# Editing a minibinder against a DUF4242 domain-containing protein

The target was a DUF4242 domain-containing protein from Gammaproteobacteria.

Target sequence: MAEIFLLREFSPPIGLGDVQKMADETFECMPLYDMSWHESFLSNDGRKMLCHFKAPDAEAVRRVLHLNSASGEIIWTGSIHDAGVQGTINTVVERNFSESASIEELQGLENKGAWCLEMHQVTFIRTFFSMDKKHMFCLYQAPDAESVRIAQRKATMPFDAIWSCQHLKPETQ

Starting binder, 73 residues: NKARGRMIYNLVMLARRARRAVSRELRKAFIKEAKKEAKKMTKEERELLAEINKMTMKELALLSIEAKRLMRQ

Co-folded model of the target and the binder:
């Protein structure tokens, strides 16, 4: 089983009812393809959603969700790096690197910036890191996305996007 | 055997809704709806639902497919 991360964009924006409908429409196929939904992060404006699935591979996810390359979805396999910290994830940071990054290099940058995060009440919860080491989603609890943005800039941590979100997961997960 | 298929399908949908709710608020609403629907059920329906509630998600998916097949006969 692999960890699969999917970022989708929506125009027009979607809400919780739309996400529930998507979950309902895939109910029959997910377990037949050994695919399970673990959690999602829906942007507060409804324009982006980051999903975490377990599945044999990314192709299983594409087939079950009827994804095609024309829609511009970002999907990859990767690893999860959890801080072991309790918190409500409400902010996502997207990072893309031109060269492969090590987890040790990223941990070093986070250690240097820890006081910046604390100063702005930003708590790191976990990271989804791509297998090719070039892409990540970092998940935080913070007062707002601006607090995360300021803390990231002060710590000189690269990012491509930062957005606030609602954390969605099965209640019995 | 369309009626039996319809009954089974409805029970599967009822059993899985709270398990697949994407938010806490939707889960609360689905549990409230399930309690309301359970009051309308016969004893046989409640007993069948109890067995369906023990099933895995894969078993529920397979049962849902079979129920749909029966509905279209």
């Amino acid at each position: 089983m692999a960890e699969i991360f999917l970022l989708r964009e929506f125009s027009p924006p979607i809400g919780l009812g739309d996400v529930q409908k998507m979950a309902d429409e895939t109910f029959e196929c997910m377990p037949l393809y050994d695919m399970s939904w673990h959690e999602s992060f829906l942007s507060n404006d409804g324009r982006k959603m980051l999903c975490h699935f377990k599945a044999p591979d990314a192709e299983a996810v594409r087939r079950v969700l009827h994804l095609n390359s024309a829609s511009g979805e970002i999907i990859w396999t990767g690893s999860i790096h959890d801080a072991g910290v309790q918190g409500t994830i409400n902010t996502v940071v997207e990072r893309n690197f031109s060269e492969s990054a090590s987890i040790e290099e990223l941990q070093g940058l986070e250690n240097k910036g820890a006081w910046c995060l604390e100063m702005h009440q930003v708590t790191f919860i976990r990271t989804f890191f791509s297998m090719d080491k070039k892409h990540m989603f970092c998940l935080y609890q913070a007062p707002d996305a601006e607090s995360v943005r300021i803390a990231q800039r002060k710590a000189t941590m690269p990012f491509d996007a930062i957005w606030s979100c609602q954390h969605l997961k099965p209640e019995t997960q | 055997n369309k009626a039996r298929g319809r009954m089974i399908y409805n029970l599967v949908m009822l059993a899985r809704r709270a398990r697949r709710a994407v938010s806490r608020e939707l889960r609360k609403a689905f549990i409230k709806e399930a309690k309301k629907e359970a009051k309308k059920m016969t004893k046989e329906e409640r007993e069948l639902l109890a067995e369906i509630n023990k099933m895995t998600m894969k078993e529920l998916a397979l049962l849902s497919i079979e129920a749909k097949r029966l509905m279209r006969q």

All structures and outcomes here were predicted by a model, and none was checked experimentally.

## The binder's loop and helix 4

Step 1 made A21G/A61K in the starting design, the first template. Put simply, the pair was predicted to make the binder stick much less tightly. Binder A21, in the loop after helix 1, had grazed target Q20, W37, K169 and P170, while A61 in helix 4 had rested against target E28. The variant could not be placed reliably. Glycine may have loosened the loop, or lysine may have been too long for its spot. Both edits were dropped.

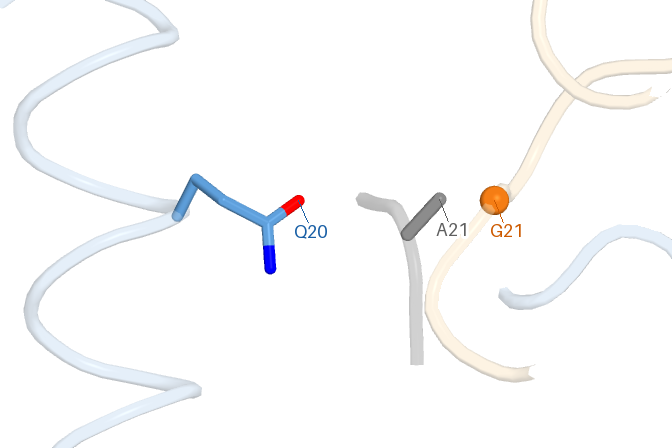
A21G overlaid on the template's pose near target Q20, with the old side chain gray, the new one orange and target residues blue. These views use one predicted model apiece and draw its polar contacts as dashes; the description keeps to bonds found in a majority of the models.

Step 2, A21T/L26F/I65L, was expected to weaken binding severely. Binder L26 in helix 2 had lightly brushed target L16 and Q20, and I65 in helix 4 had leaned on target E28. With positions 21 and 26 enlarged and 65 reshaped, the model found no convincing arrangement. Crowding was plausible but could not be traced to one edit, and the template stayed.

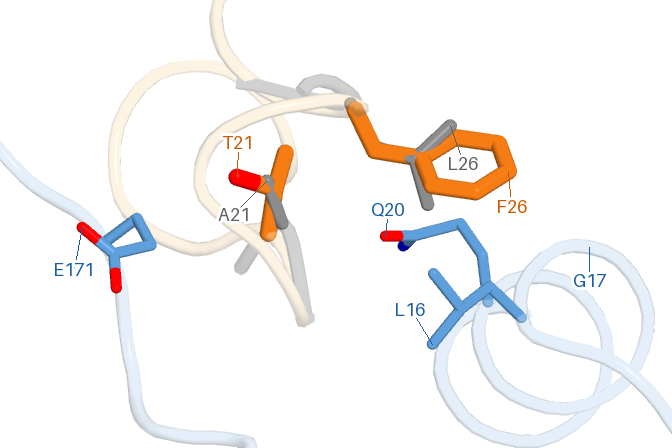
A21T and L26F with target L16, G17, Q20 and E171.

## Around target F27

Step 3 was R24P/M57I. Relative to the template, it strengthened the predicted association. Proline at binder position 24, in helix 2, gave up arginine's salt bridge to target E171 and made no steady contact of its own. In helix 4, I57 lay against target F27 as methionine had, though binder V12 lost its contact with that ring. These contacts did not explain the gain, although a stiffer, branched side chain at 57 may have helped. The pair became the template.

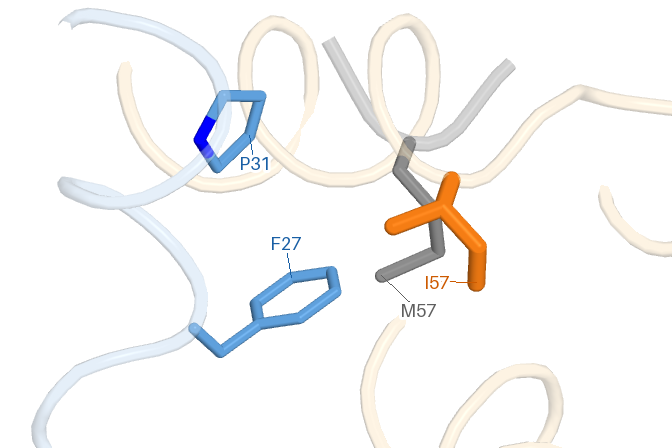
M57I beside target F27 and P31.

Step 4 tried S23A/I57A/K58Y, which, from what the model said, likely diminished binding greatly. Binder S23 in the loop had only skimmed target L16 and Q166, but I57 had covered target F27 and K58 had lain against target P31. No dependable complex emerged. Shrinking 57 probably removed useful nonpolar surface, though the other edits could also have contributed. None was kept.

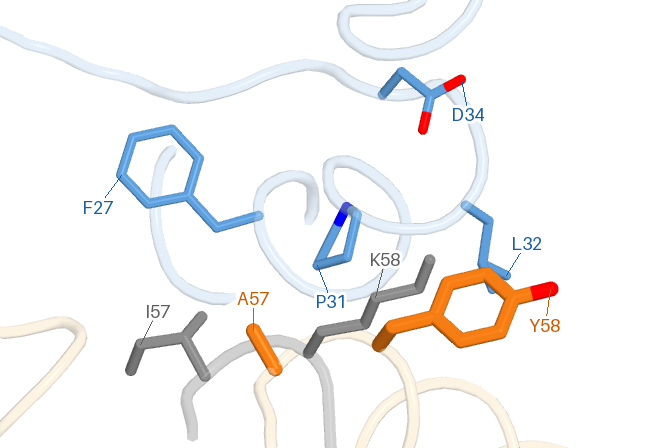
K58Y and I57A with target F27, P31, L32 and D34.

Step 5 was R16Y alone, and following it the modelled complex was more stable. Binder R16 in helix 1 had sat against target D24 and F27, forming a salt bridge with D24. Tyrosine lost the charge pair but still touched both residues, and it added a hydrogen bond to the backbone of target A23. Binder M13 also settled against target D24 and F27. An aromatic ring tipped with a hydroxyl apparently suited this partly nonpolar helix face better than a flexible cation did. Y16 joined the template.

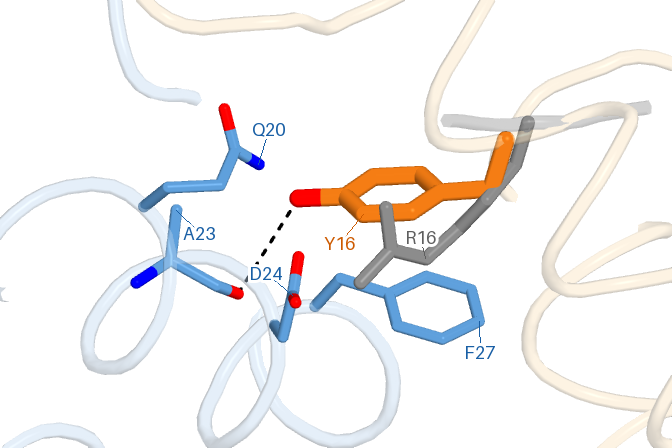
R16Y with target Q20, A23, D24 and F27.

## Between target Q20 and the target's tail

Step 6 introduced S23N/L26N. By the model's reckoning, this variant was a far weaker binder than the template. Binder S23 and L26 had both been nestled against target L16, with L26 also reaching Q20. N23 only grazed target L16 and L168, and N26 exchanged its packing for a hydrogen bond to target Q20. Binder V22 gained a backbone hydrogen bond with target K169 but lost contact with V19. The new polar bonds seemed a poor trade for nonpolar packing, and the edits were discarded.

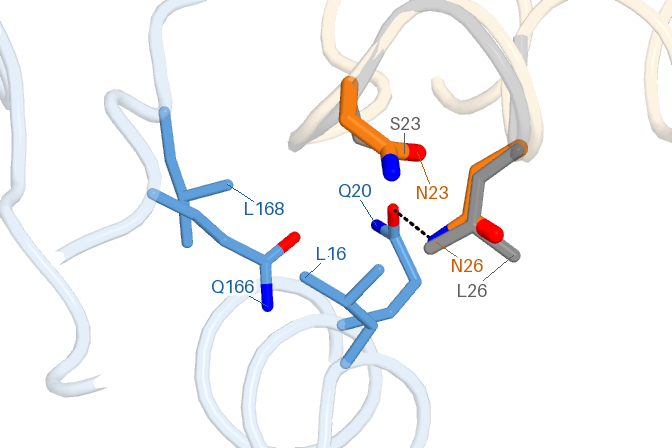
S23N and L26N with target L16, Q20, Q166 and L168.

Step 7 tested A21L by itself, and it was predicted to loosen the binder's hold considerably. Alanine had lightly touched target Q20, K169 and P170, and leucine did no more than brush Q20, K169 and E171. Binder R20 picked up a backbone hydrogen bond to target Q20, while binder F30 lost its packing there. The extra bulk bought no firm contact and may have shifted the loop, so A21 stayed.

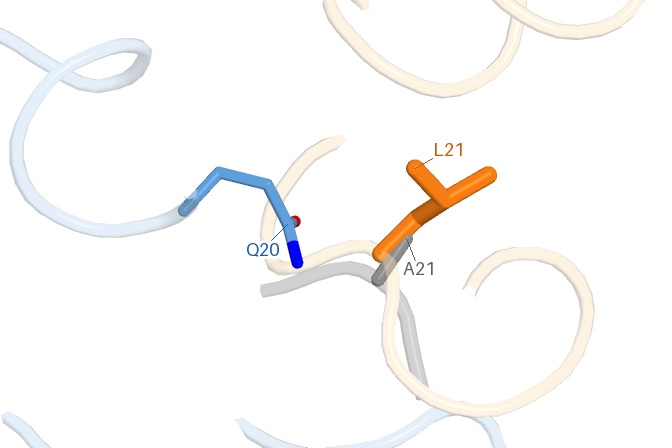
A21L next to target Q20.

Step 8, R19N/R20N/R72K, was expected to improve binding. At the end of the binder's helix 1, R19 had made no lasting contact, whereas N19 lay against target Q173 and hydrogen-bonded to it. In the loop, R20 had bonded to the backbone of target W37 and rested on P170. N20 instead paired its backbone with that of target E171, as did binder A21. Binder P24 now leaned on target E171, and I57 firmed up against F27. Position 72 made no steady contact either way. Shorter side chains may have let the loop lie along the target's C-terminal tail, but no edit was tested alone. All three were carried forward.

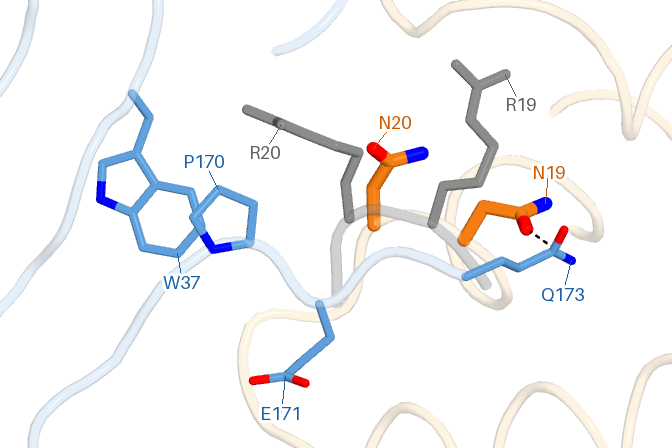
R20N and R19N with target W37, P170, E171 and Q173.

## Along the target's helical face

Step 9 combined V22H/K58Y/S64H, which greatly weakened the computed association relative to the template. Binder V22 had fitted among target V19, Q20 and W37, with its backbone bonded to Q20. K58 had contacted target P31, and S64 in helix 4 had hydrogen-bonded to target E28. With rings at all three positions, the model could not settle on a binding mode. Histidine may have overfilled the valine's niche, but K58Y had also been part of step 4 and was equally suspect. The template was unchanged.

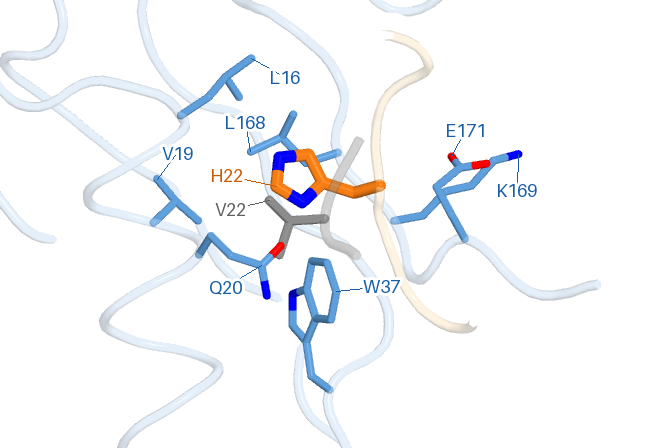
V22H overlaid on the template's pose, with target L16, V19, Q20, W37, L168, K169 and E171.

Step 10 made M13K/P24N/L60V, and the model suggested that this likely diminished binding. Binder M13 had packed against target D24 and F27, but lysine merely grazed D24, despite their opposite charges. N24 barely reached target E171, where proline had rested, and position 60 stayed marginal to target F27. Binder S64 gained contact with that ring, but I57 lost it, and the backbone bonds from binder N20 and A21 to target E171 disappeared. Both ends of the interface seemed to loosen, and the edits were not kept.

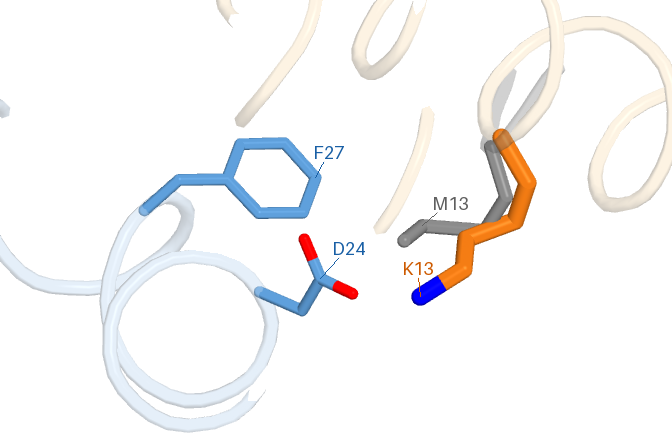
M13K near target D24 and F27.

Step 11 was L60M, after which the predicted complex was about equally stable. Leucine and methionine at this helix 4 position both just brushed target F27. A conservative swap at the rim presumably had little to change, and L60 remained.

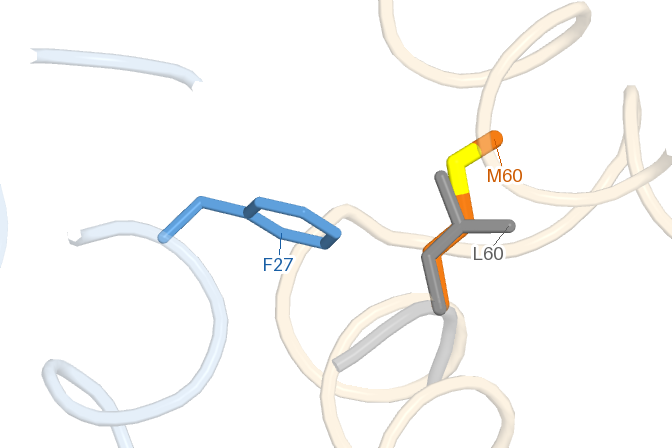
L60M beside target F27.

Step 12 brought V22T/P24R/S64R, and by the model's reckoning the variant was a stronger binder than the template. Threonine, close to valine in shape, kept the packing against target V19, Q20 and W37 and the backbone bond to Q20, while its hydroxyl added a hydrogen bond to Q20. Binder R24 restored the salt bridge to target E171. Where S64 had reached only target E28, R64 lay across F27 and E28, formed a salt bridge with E28 and bonded to the backbone of target D24. Each edit looked chemically useful, though their shares could not be separated. This became the template.

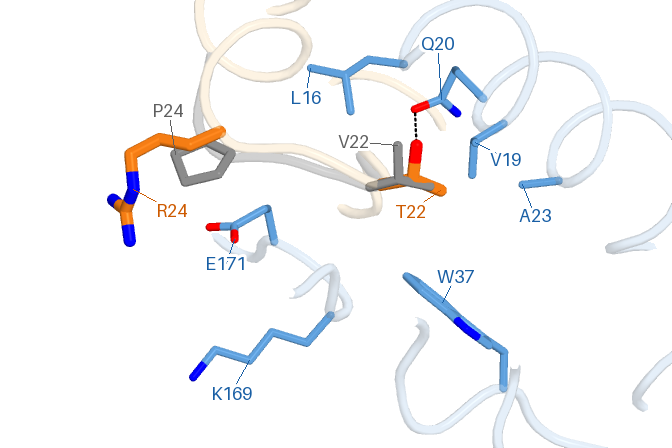
V22T and P24R with target L16, V19, Q20, A23, W37, K169 and E171.

## Facing target E171

Step 13, A18E/R24A/R27E, was predicted to make the binder stick far less tightly. Binder A18 in helix 1 had no steady partner. R24 had paired with target E171, and binder R27, also in helix 2, had lain along target E171 and Q173 while bonding to the backbone of T172. The variant had no trustworthy placement. Removing both arginines and adding glutamates probably set up repulsion with this acidic region, and the edits were dropped.

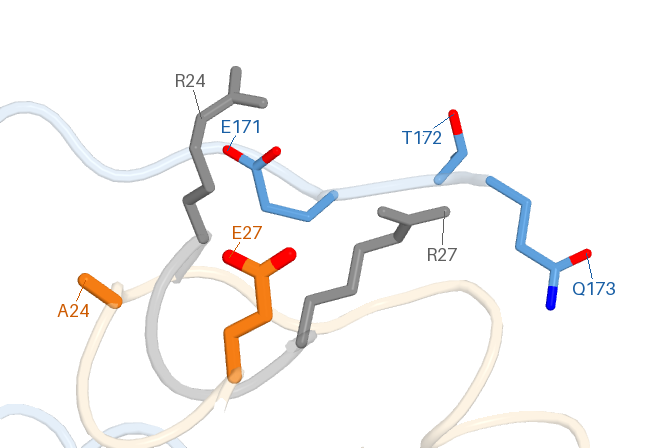
R27E and R24A overlaid on the template's pose, with target E171, T172 and Q173.

Step 14 tried A18V/A21L, which was expected to weaken binding sharply. Binder A18 had been outside the steady contacts, while A21 had paired its backbone with target E171. No reliable complex was predicted. A21L alone had already fared badly in step 7, making it the likelier cause and leaving the effect of A18V unknown. Both alanines stayed.

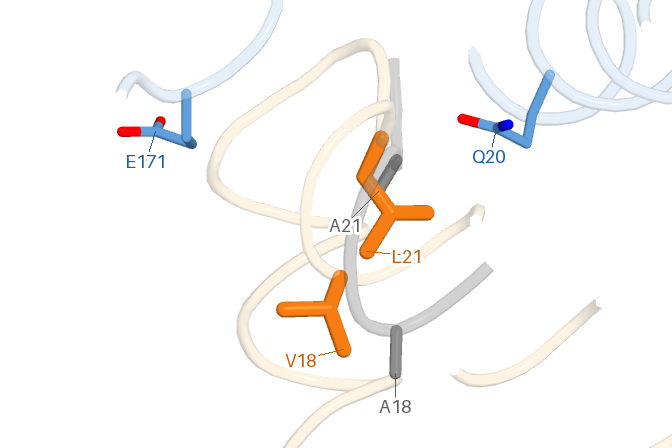
A21L and A18V near target Q20 and E171.

Step 15 was A21N/R24S, and it left the modelled association far weaker than the template's. Both binder positions had held target E171, through the backbone at 21 and a salt bridge at 24, and the model could no longer position the binder with confidence. Earlier templates had managed without R24, so suspicion fell mainly on the larger residue at 21, without proof. Neither edit was kept.

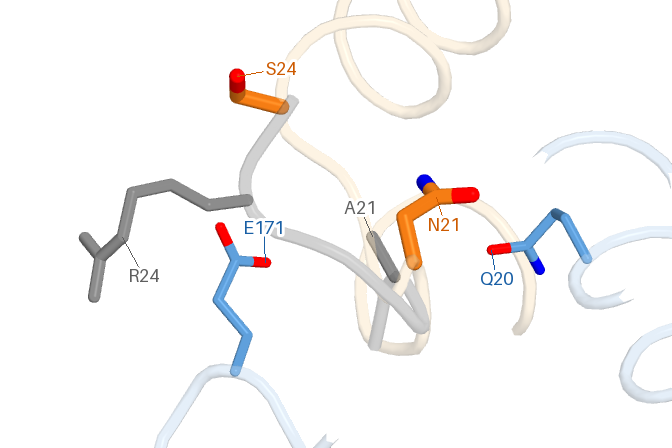
A21N and R24S with target Q20 and E171.

## Back at target F27

Step 16 made Y16R/R24P/R64S, which, according to the model, likely diminished binding by a wide margin. It removed binder Y16 from target A23, D24 and F27, R24 from target E171, and R64 from target D24, F27 and E28. No credible binding mode remained. Each replacement had appeared in an earlier template, so the size of the loss suggested that these contacts supported one another. The template stayed.

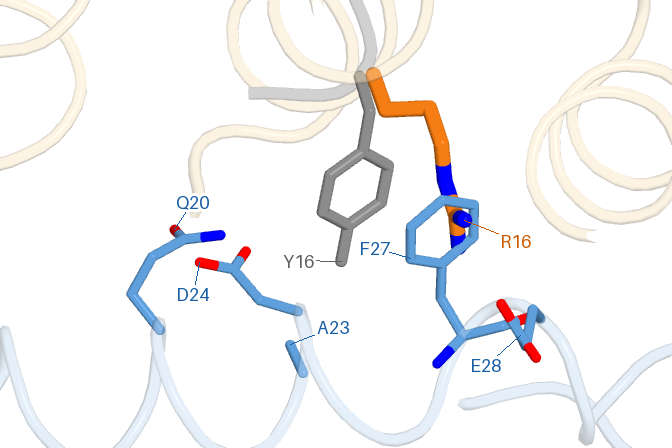
Y16R overlaid on the template's pose, with target Q20, A23, D24, F27 and E28.

Step 17 was I57K alone, and following it the predicted complex was much less stable. Binder I57 had pressed against target F27, and with lysine there the model found no clear way to dock the binder. Methionine and isoleucine had both served here, while the alanine and lysine variants fared badly, suggesting that this spot needed a sizeable, uncharged, nonpolar side chain. I57 was retained.

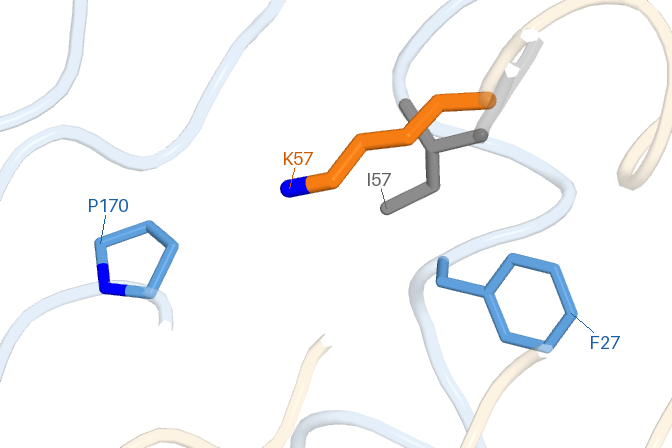
I57K overlaid on the template's pose, with target F27 and P170.

## What this target wants from a binder

The best design overall came from step 12 and carried R16Y/R19N/R20N/V22T/M57I/S64R/R72K, with position 24 back at its original arginine. It was predicted to bind far better than the starting design, through a confidently modelled interface.

Final binder: NKARGRMIYNLVMLAYRANNATSRELRKAFIKEAKKEAKKMTKEERELLAEINKMTIKELALLRIEAKRLMKQ

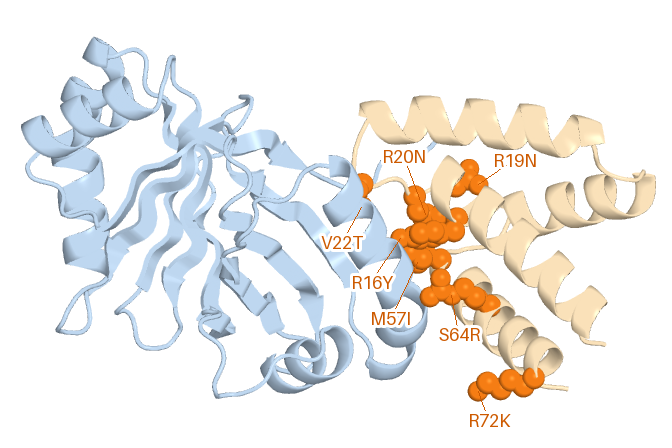
The whole final complex, with the target pale blue, the binder pale orange and side chains that differ from the start as orange spheres.

The predictions favored nonpolar cover for target F27, supplied by binder M13, Y16, I57 and A61. The clearest evidence was for tyrosine at 16, which also bonded to the target backbone, and against lysine at 57. Nearby position 60 accepted leucine or methionine.

Around target L16, V19, Q20 and W37, they favored a compact binder loop, with alanine at 21 and valine or threonine at 22, backed by L26 and F30. Short asparagines at 19 and 20 accompanied the loop's backbone pairing with target E171.

The acidic residues were met by positive side chains: binder R17 at target D24, R64 and K68 at target E28, and R24 and R27 at target E171. Salt bridges were not sufficient guides, however, since steps 3 and 5 each lost one and still improved predicted binding.

The predictions argued against replacing binder A21, especially with something bulky, and against putting charge into the packing around target F27. On the weaker evidence of combined edits, they also disfavored asparagine in place of binder L26, a ring at 22 or 58, and acidic side chains facing the target's tail.